User: The target is a DUF4219 domain-containing protein from Pentapetalae, possibly just one domain of it.

Target sequence: MSEDKTLTKIPHFDGHYDHWSELMENLLRDKGLWSLVEEGVTEPAAGVELTTVQKKSLDDLKTKDHQVKHYLFQAIDRVVFEQILDRKTSKIIWESLKKKFGGNERVKRSLLQTLRRDFEVLVMKNEETIDDYFKRMMIVSNKMRSNGEEMSDSKIVEKILRTLTE

Starting nanobody, numbered sequentially like the target: QVQLQESGGGLVQAGGSLRLSCAASGRILLVLQMGWYRQAPGKERELVATILVGGRTKYADSVRGRFTIARDNAKNTVYLQMNSLNPEDTAVYYCNAKPIISGSLTGEPYWGQGTQVTVSS

Predicted starting complex, target first:
């Protein structure tokens, strides 16, 4: 019997995330690579020295992660690729696709517009505690994140500073 | 993780003054609020004063006009100037901070270890 050298057939992302994601997950599970998406690749803390064995293991994970990134980039077209701002790891790419294309896209975009307006009008109320204001801020911010908005720590800090009562 | 370092407590005669300080250190993006609480023996911990990052202050009625809270945002440090002290001010004074920490936006309060203030008659 000849050795099988069949090219891997990459499921094309056609905008239907739920179906595509199941096909791609199955491919990655068949290749033993799904853990790179699910668990990711964790960089060691700054200043931590790795043993030779630990460094080799990390390098091996990074190599596999590059292979997963290769599959994901083959699956998406240029328009989709450009919507993924952070492409450092396969987990980040996957989570970006899930957030931007998972569920009903039109409903998500409409909800995001409402949430963006709510975020812009957020201010600390007179007699409101900082605890209560922070909670209101995080409720809106977390909903925006769940619907695909990039909500950085610095953006939230800047909003708080602009909106405190004097 | 955030650490609070308190200083400035001690023994003082009635009518005297003390200045407490507390510095917050760690992976801090912003300290939303800093403050002082106190606990006398057999009593519950009570608010003394708080100050927001924007400068707004709040004082317990029992210390109003005698105590002044201030903060240095560049050093993440809060101060409590305590004037006209009386024996009822005797307590362990605790620093409190509500930081935003990089990578964790919880707003959970942090507490210092406490510093003893004793006012003798």
């Amino acid at each position: 019997m000849s050795e099988d050298k069949t090219l891997t057939k990459i499921p094309h992302f056609d905008g239907h995330y739920d179906h595509w994601s199941e096909l791609m997950e199955n491919l990655l599970r068949d290749k033993g690579l799904w853990s790179l998406v699910e668990e990711g690749v964790t960089e060691p803390a700054a200043g931590v020295e790795l043993t030779t064995v630990q460094k080799k293991s990390l390098d091996d994970l990074k190599t596999k992660d590059h292979q997963v990134k290769h599959y994901l980039f083959q699956a998406i077209d240029r328009v989709v690729f450009e919507q993924i701002l952070d492409r450092k790891t396969s987990k980040i790419i996957w989570e970006s696709l899930k957030k931007k294309f998972g569920g009903n896209e039109r409903v998500k975009r409409s909800l995001l517009q409402t949430l963006r307006r709510d975020f812009e009008v957020l201010v600390m109320k007179n007699e409101e505690t900082i605890d209560d204001y922070f909670k209101r801020m995080m409720i809106v911010s977390n909903k925006m994140r769940s619907n695909g908005e990039e909500m950085s720590d610095s953006k939230i800090v800047e909003k708080i500073l602009r909106t405190l009562t004097e | 993780q955030v650490q609070l370092q308190e200083s400035g407590g001690g023994l003082v005669q009635a009518g005297g003054s003390l200045r407490l300080s507390c510095a917050a250190s760690g992976r801090i993006l912003l300290v939303l609020q800093m403050g002082w609480y106190r606990q006398a023996p057999g009593k519950e911990r009570e608010l003394v004063a708080t100050i927001l990052v924007g400068g707004r202050t709040k004082y317990a009625d029992s210390v109003r006009g005698r105590f002044t809270i201030a903060r240095d945002n560049a050093k993440n440090t809060v101060y409590l100037q305590m004037n006209s002290l009386n024996p009822e001010d005797t307590a362990v004074y605790y620093c409190n901070a509500k930081p935003i920490i990089s990578g964790s936006l919880t707003g959970e309060p942090y507490w210092g270890q406490g510093t003893q203030v004793t006012v003798s008659s």

Expert: All structures and binding effects here are computed rather than measured, and they may be mistaken.

User: The first step makes Q33V and V53W in the nanobody. What happens?

Expert: Q33, in CDR1, rests against the target's I130, and V53, in CDR2, against the target's L161. Predicted binding is much weaker with the pair, and no reliable pose emerges. Tryptophan may be too bulky beside L161, or valine may poorly replace the longer, polar glutamine. The starting nanobody remains the parent sequence.

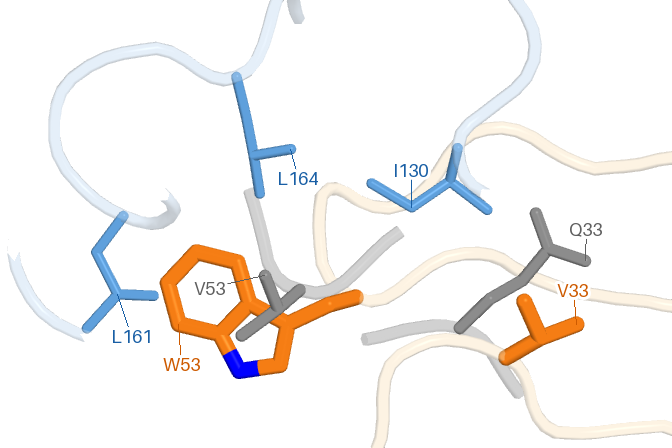
V53W and Q33V near the target's I130, L161 and L164, with old side chains gray, new ones orange and target residues blue. Each close-up shows one of several predicted models, with close polar atoms joined by dashes; a bond that most other predictions lack is treated as absent in the text.

User: What about V53I alone?

Expert: This adds one carbon to the valine touching the target's L161. Predicted binding is weaker, so the substitution is dropped. The variant has no dependable pose, leaving no contacts to explain why so mild a change hurts.

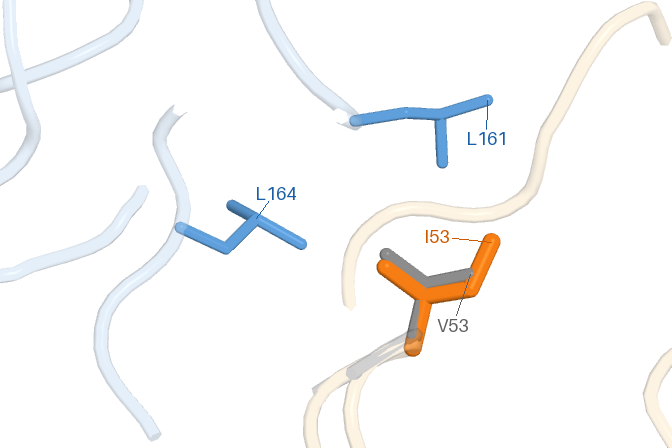
V53I with the target's L161 and L164.

User: And Q33E?

Expert: The glutamine against the target's I130 becomes an acid of similar shape. Predicted binding is about the same, and the parent sequence stays. E33 still touches I130, while the binder's R56 gains a hydrogen bond to the backbone of target N126. The contact with I130 probably depends more on the side chain's carbon stem than on its tip.

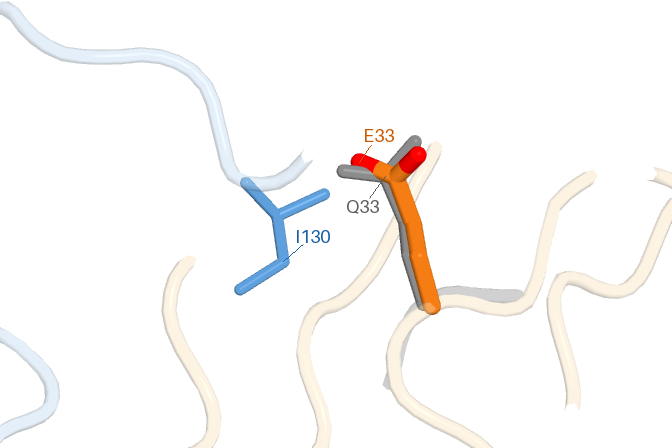
Q33E beside the target's I130.

User: What does E108R do?

Expert: It reverses the charge of a CDR3 residue that has no lasting contact with the target. Predicted binding is essentially unchanged, and the substitution is not kept. R108 also stays clear of the target, although the binder's R56 picks up a contact with target E166.

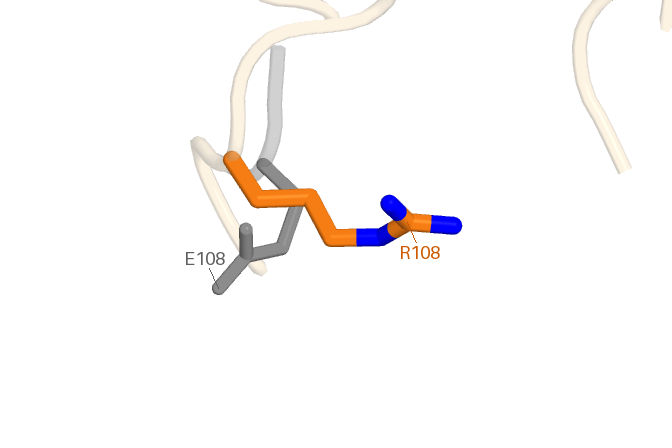
E108R, with no target residue near enough to draw.

User: How do L32M and L52Y fare together?

Expert: L32, in CDR1, lies against the target's hydrophobic I130, F134 and I160, and L52, in CDR2, also meets I130. The pair makes predicted binding much weaker and is discarded. No trustworthy pose is found. Flexible methionine may fill the patch less well, or tyrosine may crowd I130, but their effects cannot be separated.

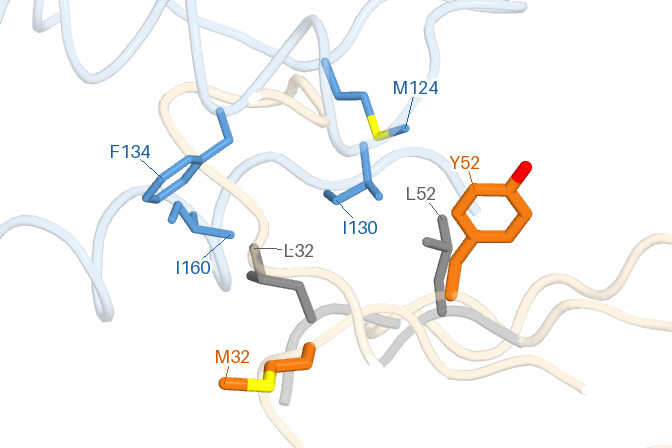
L32M and L52Y overlaid on the parent's pose, with the target's M124, I130, F134 and I160.

User: Suppose V53I is combined with G107L?

Expert: V53 touches the target's L161, while G107, in CDR3, only grazes the target's F134. Predicted binding is much stronger, and this becomes the parent sequence.

I53 keeps the L161 contact, and L107 now lies against both I130 and F134. The binder's L105 gains contacts with F134 and I156, and its R56 with E166. In exchange, binder L29 loses D153, L30 loses V157 and L32 loses F134. Since V53I alone weakens predicted binding, the gain probably comes from G107L, perhaps with help from the pairing. Leucine can bury a hydrophobic surface that glycine, with no side chain, cannot cover.

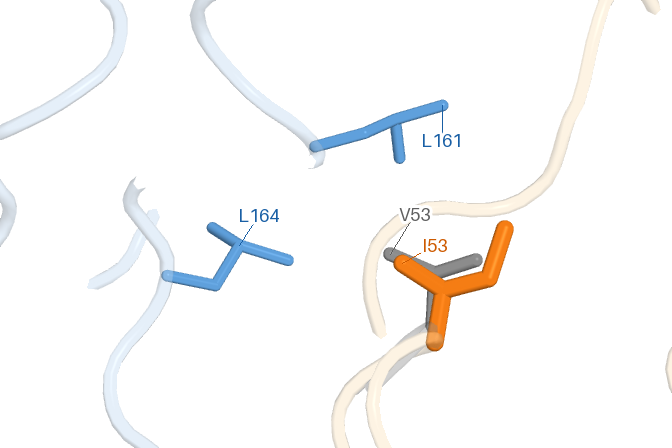
V53I, one of this step's substitutions, with the target's L161 and L164.

User: On that parent sequence, what comes of L52G and I100V?

Expert: L52 now touches the target's M124 and I130, and I100, in CDR3, just brushes F134 and V157. The result is much weaker predicted binding, with no convincing pose, so neither is kept. Both substitutions remove hydrophobic bulk. L52G is the likelier cause, as it deletes a whole contacting side chain and loosens the backbone, but it is not tested alone.

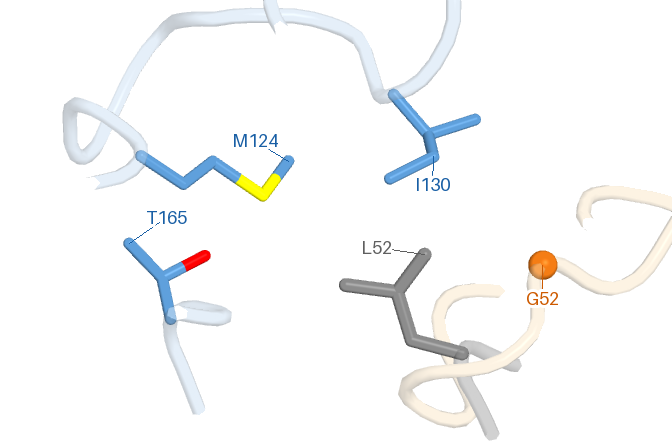
L52G with the target's M124, I130 and T165.

User: What about R56F with L107Y?

Expert: R56, in CDR2, lies along the target's loop residues T165 and E166, and L107 covers I130 and F134. Predicted binding comes out weaker, and the parent sequence stands.

F56 keeps both loop contacts. Y107 touches F134 and hydrogen-bonds to the target's D131, but leaves I130. The binder's L32 also loses I160, and its L105 loses F134. The new hydrogen bond may not repay the lost hydrophobic packing, though removing arginine's charge near E166 could matter too.

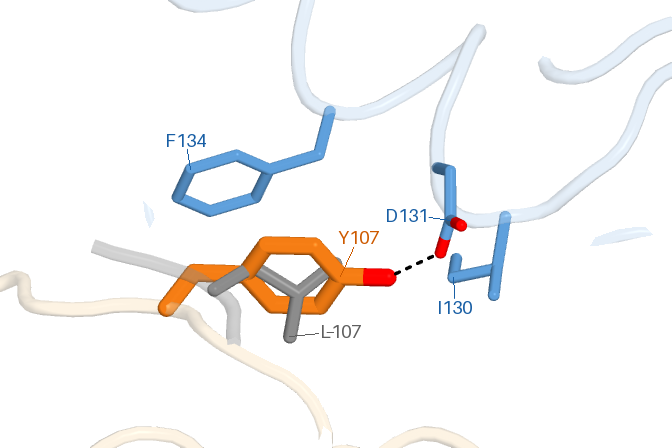
L107Y with the target's I130, D131 and F134.

User: And Q33V with I53M?

Expert: Q33 sits against the target's I130, and I53 against L161. With both replaced, predicted binding is far weaker and no pose is reliable, so the pair is dropped. Q33V also appears in the first step, which makes it a suspect, perhaps because valine is too short. Both steps also put a longer side chain at position 53, however, which could equally be responsible.

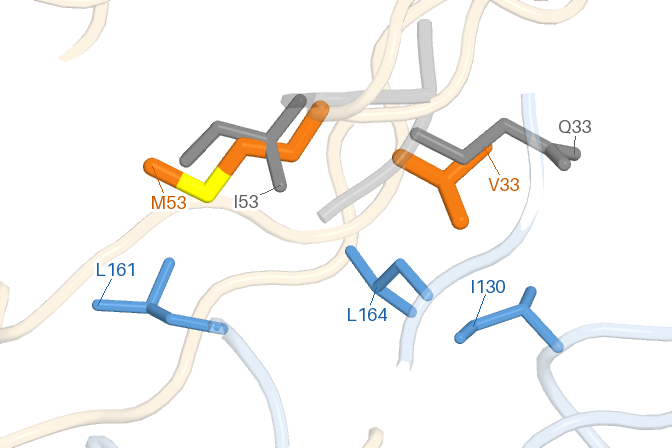
I53M and Q33V with the target's I130, L161 and L164.

User: What does E108R do on the current parent sequence?

Expert: E108 still has no persistent contact with the target. This time predicted binding is stronger, and E108R joins V53I and G107L in the parent sequence. R108 makes no steady contact either, so the contacts do not explain the gain. An indirect effect on the neighboring L107 or a longer-range charge effect is possible, but any explanation must allow for its making no difference in the starting nanobody.

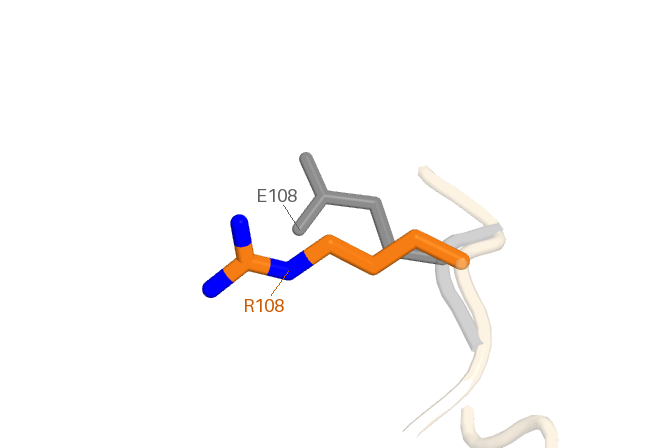
E108R, shown without target residues because none is close enough.

User: How about S102E and S104A?

Expert: Neither of these CDR3 serines holds a contact with the target. Predicted binding hardly moves, and the parent sequence is retained. E102 and A104 stay off the target as well, which probably explains why an added charge and a lost hydroxyl are tolerated.

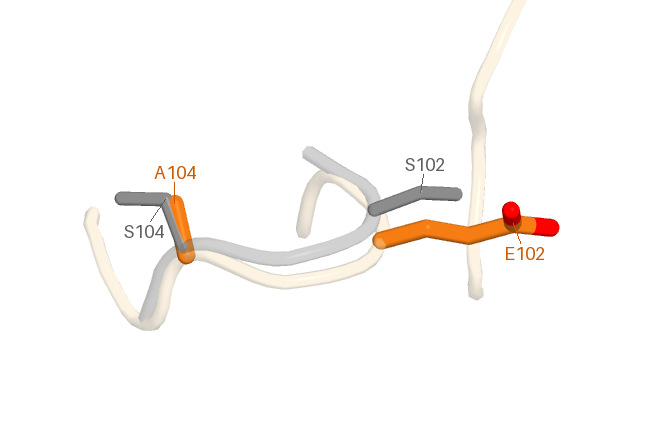
S102E and S104A, with no target residue near enough to draw.

User: What happens with Q33E in this background?

Expert: Q33 still leans on the target's I130. Again predicted binding is about the same, and glutamine stays. E33 preserves the I130 contact but brings its negative charge close to the target's D131. Any repulsion seems too small to alter the outcome.

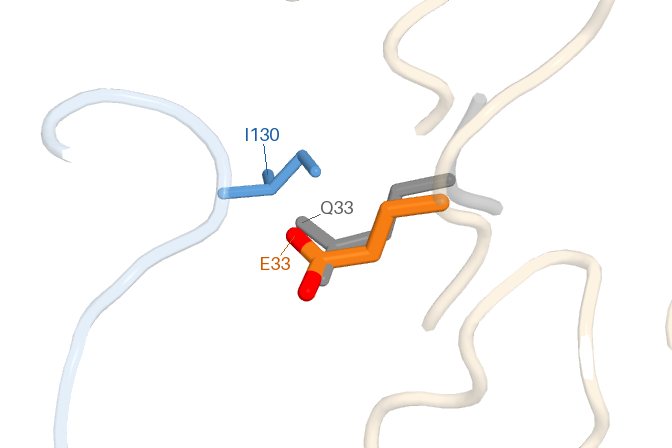
Q33E next to the target's I130.

User: What about L32E and L105F?

Expert: L32 touches the target's I130 and I160. L105, in CDR3, nestles among the target's helical residues F134, M138, D153 and I156. Predicted binding becomes much weaker, without a credible pose, and both are rejected. Glutamate would put a charge against hydrophobic side chains, and phenylalanine may not fit the space leucine occupies. Either could be enough.

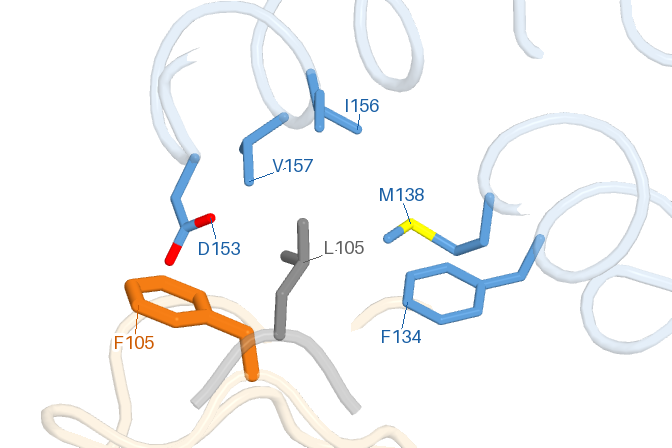
L105F overlaid on the parent's pose, with the target's F134, M138, D153, I156 and V157.

User: And L29P with L107F?

Expert: L29, in CDR1, only skims the target's V157, while L107 lies against I130 and F134. These substitutions leave predicted binding much weaker, so the parent sequence holds.

P29 has no stable contact. F107 keeps I130 and F134 and adds D131, but the binder's I53 loses L161 and its L105 loses F134. The ring may push neighboring side chains out of place, or proline may distort CDR1.

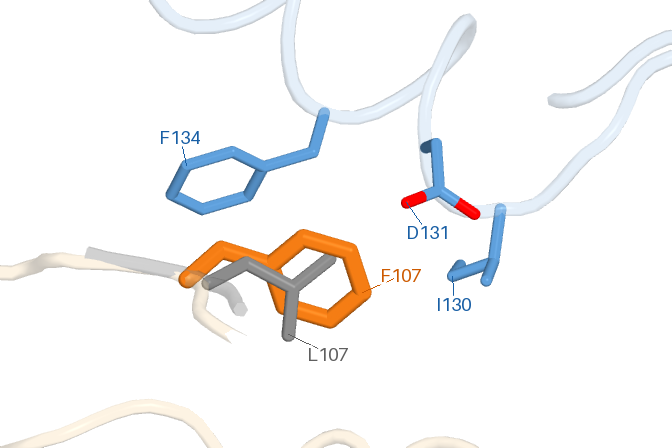
L107F with the target's I130, D131 and F134.

User: What do L30S and L107H do?

Expert: L30, in CDR1, contacts the target's L161, and L107 spans I130 and F134. Much weaker binding is predicted, and neither is carried forward.

S30 only brushes V157 and L161, although the binder's L29 gains contact with V157. H107 hydrogen-bonds to D131 and touches F134, but gives up I130, and L105 again loses F134. That last loss accompanies every ring tried at position 107, suggesting that rings disturb the packing there. Each comes with another substitution, though, and here the small, polar serine may cost much on its own.

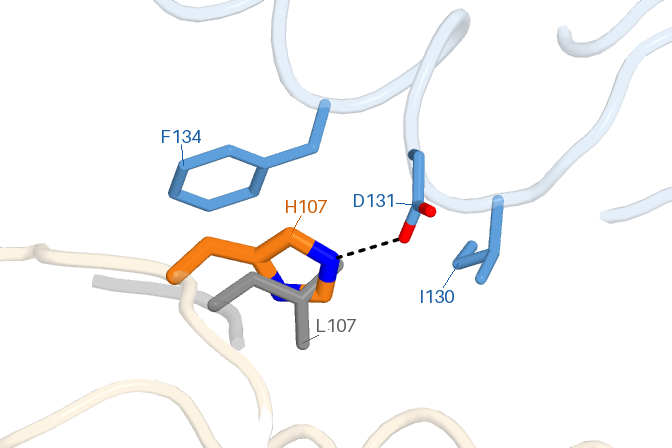
L107H with the target's I130, D131 and F134.

User: Which design is best overall?

Expert: It is the one carrying V53I, G107L and E108R. Its predicted binding is much stronger than the starting nanobody's, and its modelled interface is moderately confident.

Final sequence: QVQLQESGGGLVQAGGSLRLSCAASGRILLVLQMGWYRQAPGKERELVATILIGGRTKYADSVRGRFTIARDNAKNTVYLQMNSLNPEDTAVYYCNAKPIISGSLTLRPYWGQGTQVTVSS

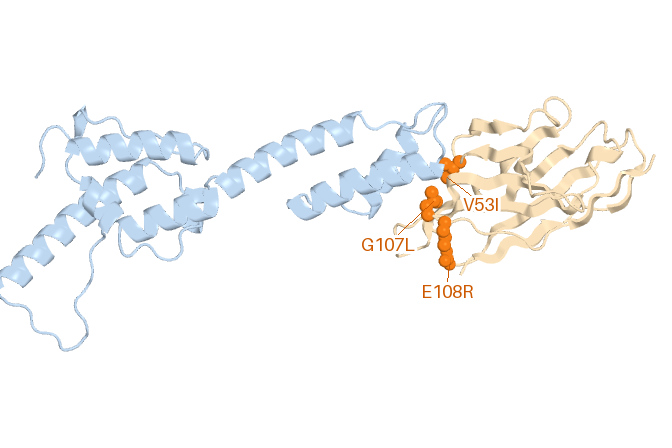
The final complex, with the target pale blue, the binder pale orange and the side chains that differ from the start as orange spheres.

User: So what does this target want from a binder?

Expert: The predictions favor aliphatic side chains over its hydrophobic helical surface. Binder L107 covers the target's I130 and F134, and L105 fits among F134, M138, D153 and I156. L32 meets I130 and I160, L52 meets M124 and I130, and L30 and I53 flank L161.

Polar residues complete the modelled interface. Binder K98 forms a salt bridge with the target's D131, and R56 hydrogen-bonds to T165 and the backbone of N126. Position 33 accepts glutamine or glutamate against I130. Away from the target, positions 102 and 104 tolerate the changes tried, and arginine at 108 is favored only in the design already carrying I53 and L107.

The predictions argue against putting rings in place of the interface's aliphatic residues, even for a hydrogen bond to D131, and against making those residues tiny or charged. These warnings come from paired substitutions, so they are less certain for any single position.